# Editing a minibinder against a phasin family protein

## The starting design and how it sat

The starting design was a helical minibinder of 90 residues, and its target was a phasin family protein from Pseudomonadota. Every structure and outcome here came from computer prediction, with nothing measured in a lab.

Target sequence: MTEQPFDHLKDQFKDQTEKFLGPTRELNKLTLSKLEQLASMQLASLRDYTEMNMRQLRAATDISGPQDLQDFFAKQQDFLKTVGEKLAGDAQAMASIGREFAEEAQKIATKGMPNT

Starting binder sequence: SAMERFAAAAQRVKELVANPEKMGKLSPDELFDVGNDLQDAYEDAVAEAEDDDDEEDAFVLAILAQKGPAVQQLTNFFRRLAAIKEEADA

Backbone model:
């Protein structure tokens, strides 16, 4: 009969372990998904950066210098628009990855709570 | 967060470089501030990523480092444009 309290303790320990391991496994999957996104962004960023630098170097061989404000801006407009779009998009994507991780991690942490 | 401020500063830069009429309405001081605000927000995002030792923050820091030259090019563009406009407005 003493094994029945011990068996009950084993069941409580197993239940507690499964409750902990379930959300932990989900958090690990979310973390790996975020790491994959960031690694993919890092590779794409390296490619885009290299292409933008090569375009800037080629354009620099043609620039003798700004002569007035509008001439200077016109020569740089397409390049700077491309750089600005890439920078803004990448920064937004990084911020969104952070927000999505925090939101999904909170949902995982609250999993198993009673319905309100 | 510093990353959200960086995204907002980058979005403002994107809008300005896409809209030369809007840039033309900015004073030299305002143009200088656009460039400095972008640079400062970038440096704050880097500093926030450096304060954490997690592997996720190492990837964030590596991606931010790859953006450094683009940030510098845009910052320098606004600084140079401010200087040109200050001379023209004199």

The binder met the helical target mainly through helices 1 and 4. Along helix 1, binder M3, F6, A7, A10 and K14 lay against the target stretch from G84 to A95, and binder E4 formed a salt bridge with target R99.

On helix 4, binder E56, F59, V60 and I63 covered the region around target L35 and L38. Binder Q66, K67 and Q73 supplied hydrogen bonds, and K67 also paired with target D90. Further along, binder V71, L74 and F77 rested on target L87, V83 and L80, respectively.

Each trial edited the best design so far, called the parent, and was compared with it.

## Trial 1: K14→I + Q73→M

With K14→I + Q73→M, predicted binding was weaker. Binder K14, on helix 1, had lain against target G84, E85 and A88, while Q73, on helix 4, had hydrogen-bonded to target N53. The variant could not be placed reliably on the target. Losing either the charge near E85 or the hydrogen bond might have been responsible. Neither edit was kept.

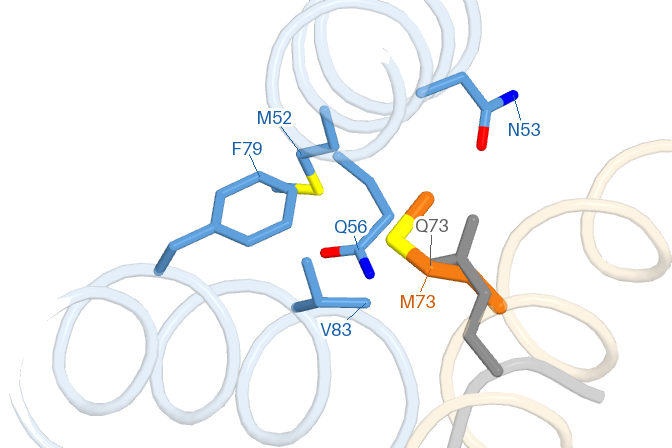
Q73→M is shown with the old side chain in gray, the new one in orange, and target residues including N53, Q56 and F79 in blue. The close-ups each come from a single predicted structure, whose polar contacts are dashed; some don't hold up in repeat predictions, and the text doesn't count them.

## Trial 2: F77→I

F77→I was predicted to be tolerated. The binder's ring, late in helix 4, had touched target F73 and L80, and isoleucine retained only L80. Reaching F73 apparently added little. With no gain, the parent stayed.

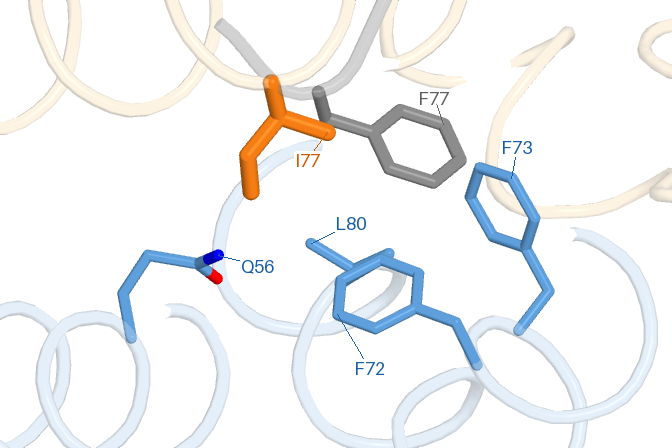
F77→I is drawn with target Q56, F72, F73 and L80.

## Trial 3: Q66→A + V71→A

The modelled interaction got weaker with Q66→A + V71→A. On helix 4, Q66 had hydrogen-bonded to the backbone of target L46, and V71 had covered target L87. Alanine offers no side-chain hydrogen bond and less nonpolar surface, so either loss could have mattered. No dependable binding arrangement emerged, and the pair was dropped.

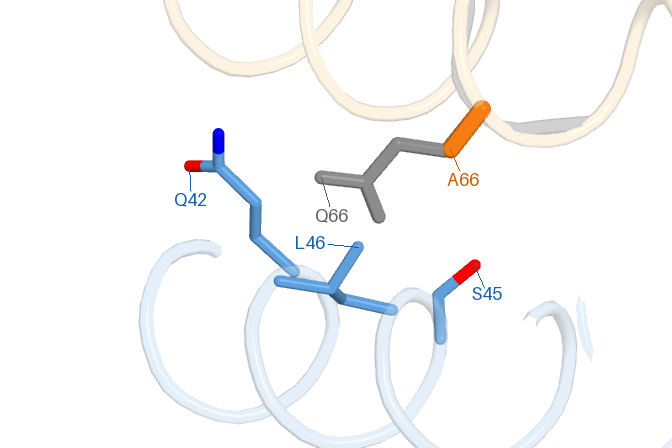
Q66→A appears with target Q42, S45 and L46, the variant overlaid on the parent's pose.

## Trial 4: M3→I

M3→I left predicted binding essentially unchanged. Near the start of helix 1, isoleucine rested on target M94 and A95 just as methionine had. One nonpolar side chain seemed as good as the other, and M3 remained.

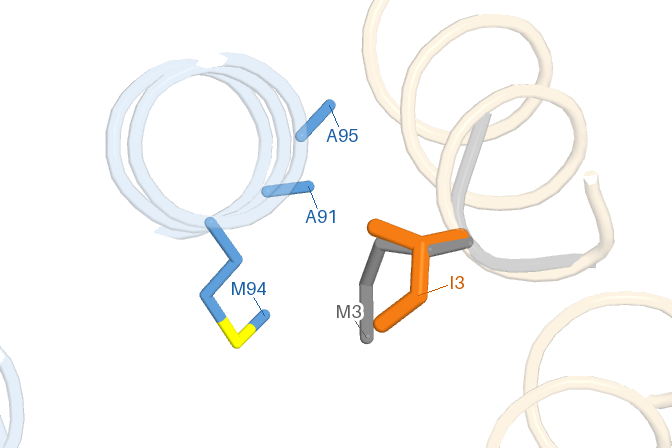
M3→I is shown beside target A91, M94 and A95.

## Trial 5: M23→F

M23→F was predicted to be damaging. Binder M23, on helix 2, had no consistent contact with the target, and the variant's placement was uncertain, so the contacts did not explain the result. A rigid ring might have disturbed the binder's own packing. The edit was discarded.

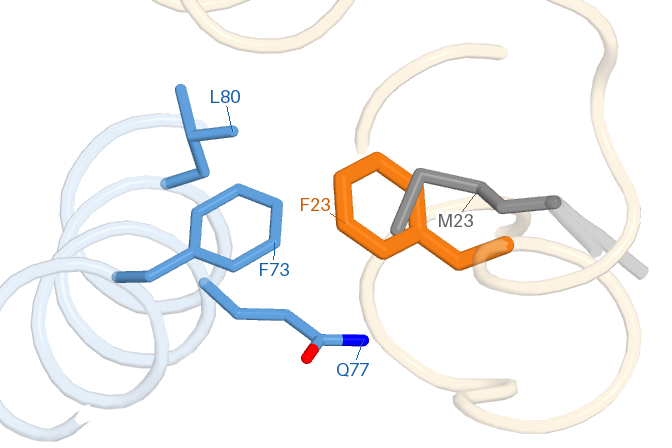
M23→F is drawn with target F73, Q77 and L80.

## Trial 6: L64→Q

The L64→Q variant was predicted to bind more weakly. Leucine, on helix 4, had leaned on target M94, and with glutamine no trustworthy complex was found. A polar amide was probably a poor partner for methionine, or for nonpolar neighbours within the binder. L64 stayed.

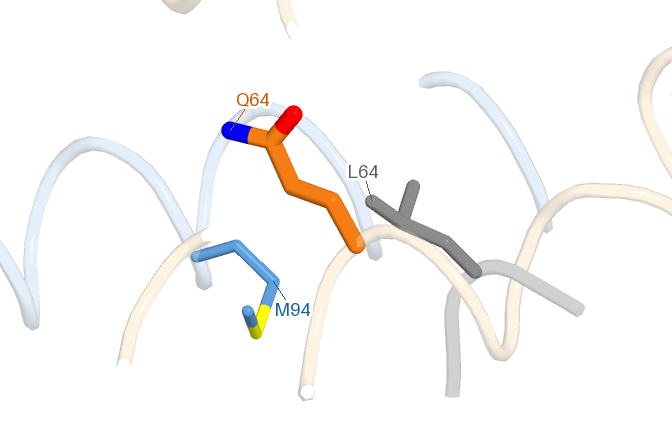
L64→Q is shown next to target M94.

## Trial 7: M3→Q

M3→Q made no appreciable difference to predicted binding. Glutamine only grazed target M94 and A95, where methionine had sat snugly. Together with the isoleucine result, this suggested that the tip of helix 1 contributed little. The parent was retained.

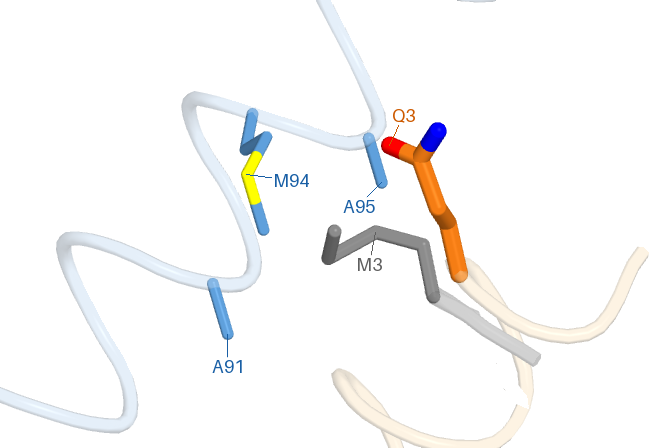
M3→Q appears with target A91, M94 and A95.

## Trial 8: I63→N

Predicted binding was much stronger with I63→N. Isoleucine, on helix 4, had pressed against target L38, Q42 and M94. Asparagine hydrogen-bonded to the backbone of target L38 and to Q42, and lay against M41 and Q42. Elsewhere, binder K67 gained contact with target M94, while binder Q66 stopped packing against target L46.

Although flanked by nonpolar side chains, this spot offered polar partners that isoleucine could not use. A short amide probably helped fix the helices in register, since hydrogen bonds demand a particular geometry. This variant became the parent.

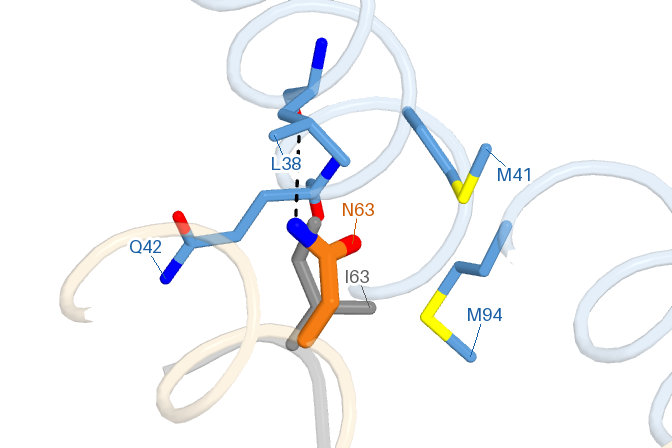
I63→N is drawn among target L38, M41, Q42 and M94.

## Trial 9: M3→I

On the new parent, M3→I was again predicted to be neutral. Both side chains covered target M94 and A95, so the change on helix 4 had not created a preference here. Methionine stayed.

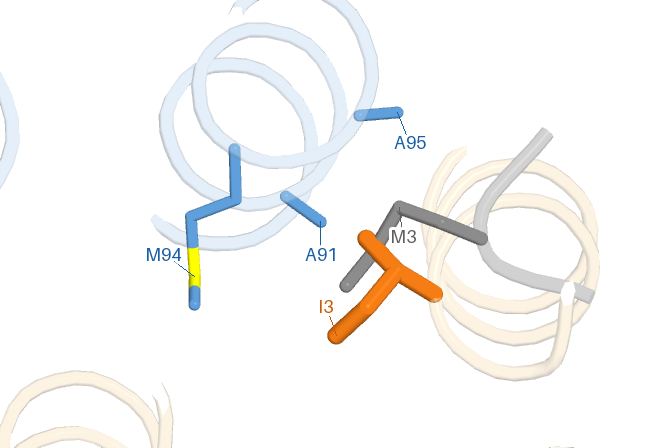
M3→I is shown with target A91, M94 and A95.

## Trial 10: F59→L

The modelled interaction held steady with F59→L. On helix 4, phenylalanine had spanned target L35, L38 and A39, whereas leucine reached only L35 and L38. Neither the ring nor the A39 contact appeared necessary. The edit was not carried forward.

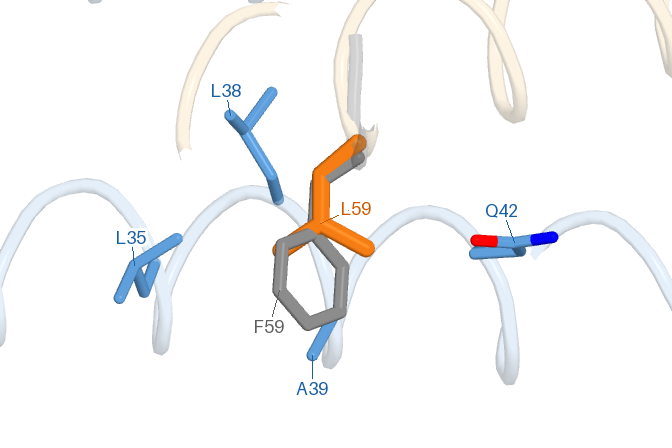
F59→L appears beside target L35, L38, A39 and Q42.

## Trial 11: A10→N

A10→N was predicted to be severely damaging. The binder's alanine, on helix 1, had fitted against target L87 and A88, and the variant had no reliable docked position. Helices that approach closely leave little room, so asparagine was probably too large, too polar or both. It also favors helix formation less than alanine does. A10 was retained.

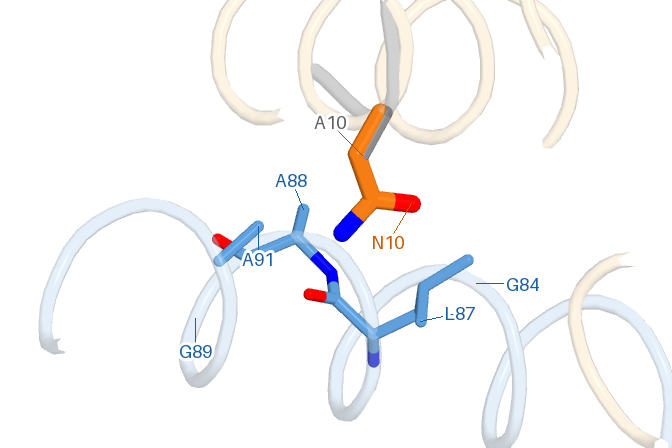
A10→N is drawn with target G84, L87, A88 and A91, the variant superimposed on the parent's pose.

## Trial 12: A62→K

A62→K was predicted to be tolerated, without benefit. Alanine and lysine alike only brushed target Q42. This helix 4 position seemed to lie at the rim, where a long charged side chain could extend into solvent. The parent did not change.

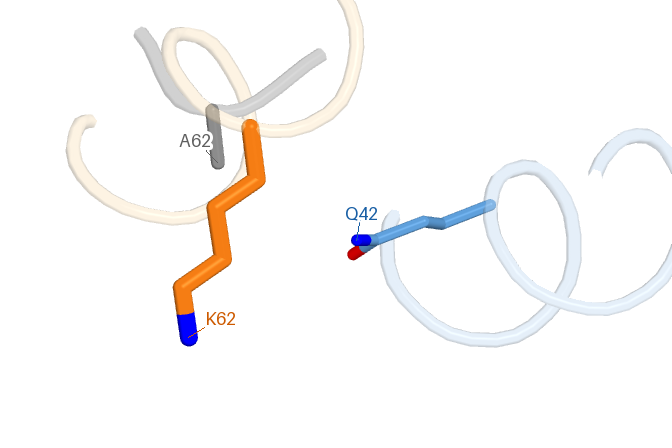
A62→K is shown near target Q42.

## Trial 13: F59→Q + F77→Y

F59→Q + F77→Y was predicted to be advantageous. Binder F59 had covered target L35, L38 and A39, while Q59 kept L38 and added a hydrogen bond to target Q42. Further along helix 4, Y77 rested on target L80, as F77 had in the parent.

The new hydrogen bond was a plausible source of the gain, since glutamine can engage a polar partner while its stem lies against leucine. Neither edit was tried alone, however, so the credit could not be assigned. Both were carried forward.

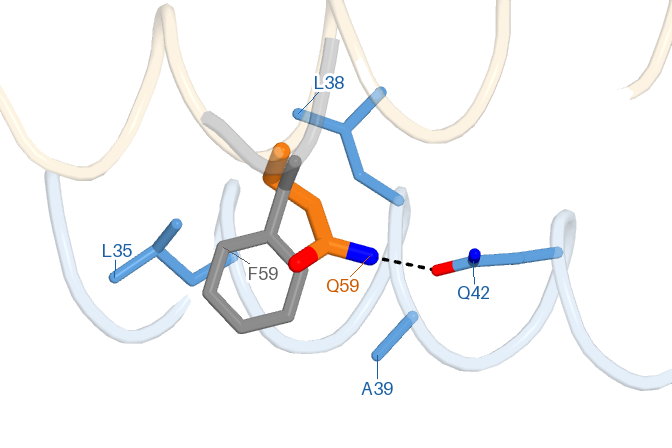
F59→Q is drawn with target L35, L38, A39 and Q42.

## Trial 14: Q11→L + A70→K

With Q11→L + A70→K, the modelled interaction got far weaker. Binder Q11, on helix 1, had just reached target A88, and A70, on helix 4, had lightly touched target Y49 and V83. The variant's position on the target was unresolved. Lysine might have crowded that largely nonpolar spot, but a cost from leucine could not be excluded. Both edits were set aside.

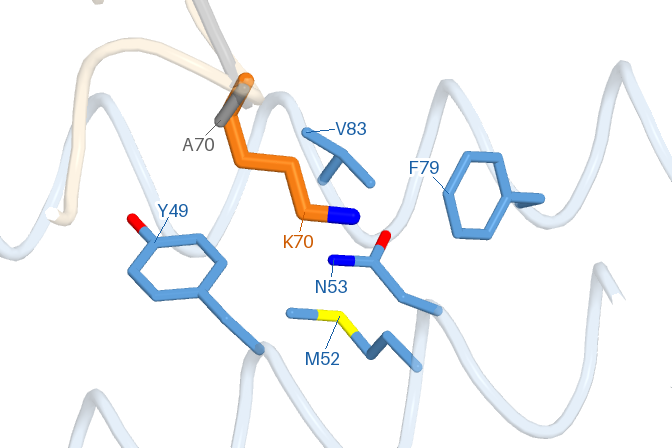
A70→K appears with target Y49, N53, F79 and V83, the variant laid over the parent's pose.

## Trial 15: A10→K + L64→Q

The variant carrying A10→K + L64→Q was predicted to bind much more weakly. Binder A10 had nestled against target L87 and A88, while L64 by now only skimmed target M94. No convincing complex was obtained. Lysine could have been too bulky, as suspected for asparagine, but L64→Q had already been damaging alone, so the blame could not be apportioned. The parent stood.

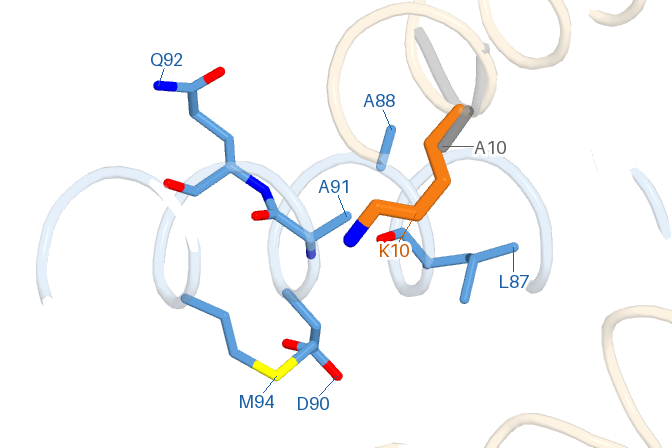
A10→K is shown with target L87, A88, D90 and A91, the variant placed on the parent's pose.

## Trial 16: E56→F

E56→F made the modelled interaction stronger. Glutamate, on helix 4, had touched only target L35. Phenylalanine instead settled against target K34, L38, I97, G98 and F101, while binder V60 lost its contact with target L38.

The ring bridged two stretches of the target that are distant in sequence. Covering this mostly nonpolar patch, including the hydrocarbon stem of K34, probably accounted for the gain. This design became the parent.

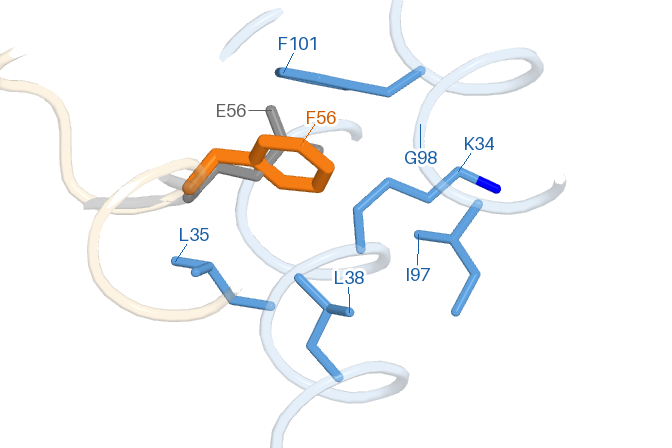
E56→F is drawn among target K34, L35, L38, I97, G98 and F101.

## Trial 17: D37→N

Predicted binding was about the same after D37→N. Neither side chain at this helix 3 position made lasting contact with the target, so removing the charge apparently mattered little. D37 remained.

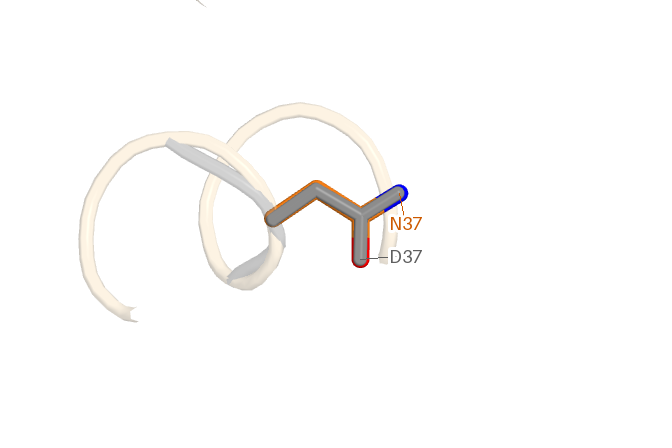
D37→N is shown with no target residue close enough to draw.

## Trial 18: A7→P

A7→P was predicted to be tolerated. Proline touched target A91, as alanine had. Proline often disrupts helices, but its compact shape and its place fairly early in helix 1 may have limited the cost. The edit was not adopted.

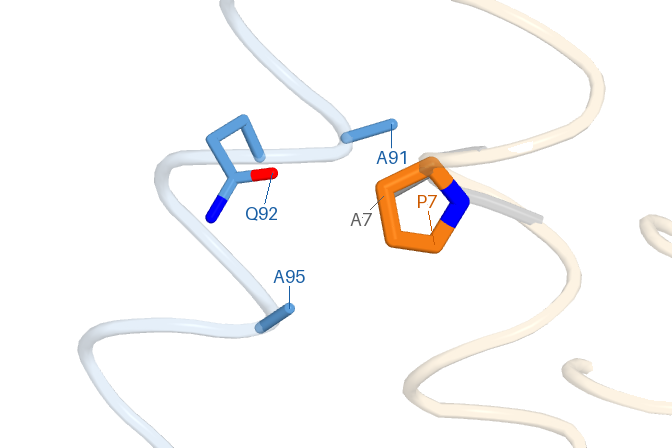
A7→P appears beside target A91, Q92 and A95.

## The final design

The best design came from trial 16 and carried E56→F + F59→Q + I63→N + F77→Y, all on helix 4. Its interface was modelled with confidence, and it was predicted to bind much more tightly than the starting design.

Final binder sequence: SAMERFAAAAQRVKELVANPEKMGKLSPDELFDVGNDLQDAYEDAVAEAEDDDDEFDAQVLANLAQKGPAVQQLTNYFRRLAAIKEEADA

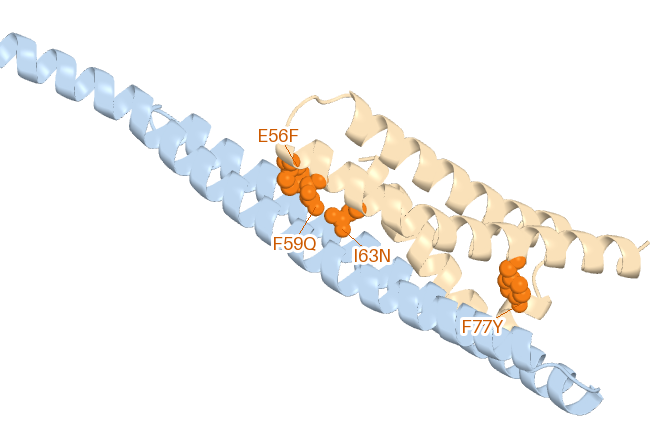
The whole final complex is shown with the target in pale blue, the binder in pale orange, and side chains that differ from the start as orange spheres.

## What this target wants from a binder

The predictions favored a helix 4 that matched the target's changing chemistry along its length. Binder position 56 did better with an aromatic ring, facing the patch around target L38, I97 and F101. Position 63 strongly favored asparagine over isoleucine, hydrogen-bonding to the backbone of target L38. Glutamine at 59 engaged target Q42, though its benefit was seen only together with Y77.

Nonpolar packing supported these contacts: binder L64 met target M94, binder F6, V71 and L74 met target L87, and binder position 77 accepted several large side chains against target L80. Salt bridges from binder E4 to target R99 and from binder K67 to target D90 were present in both the starting and final models, but were never tested.

The predictions favored keeping alanine at binder position 10, and argued against glutamine at 64 and phenylalanine at 23. Paired losses advised caution, less specifically, in replacing binder K14 and Q73, trimming Q66 and V71, or changing Q11 and A70. Binder positions 3, 7, 37 and 62 accepted the edits tried but offered no predicted gain.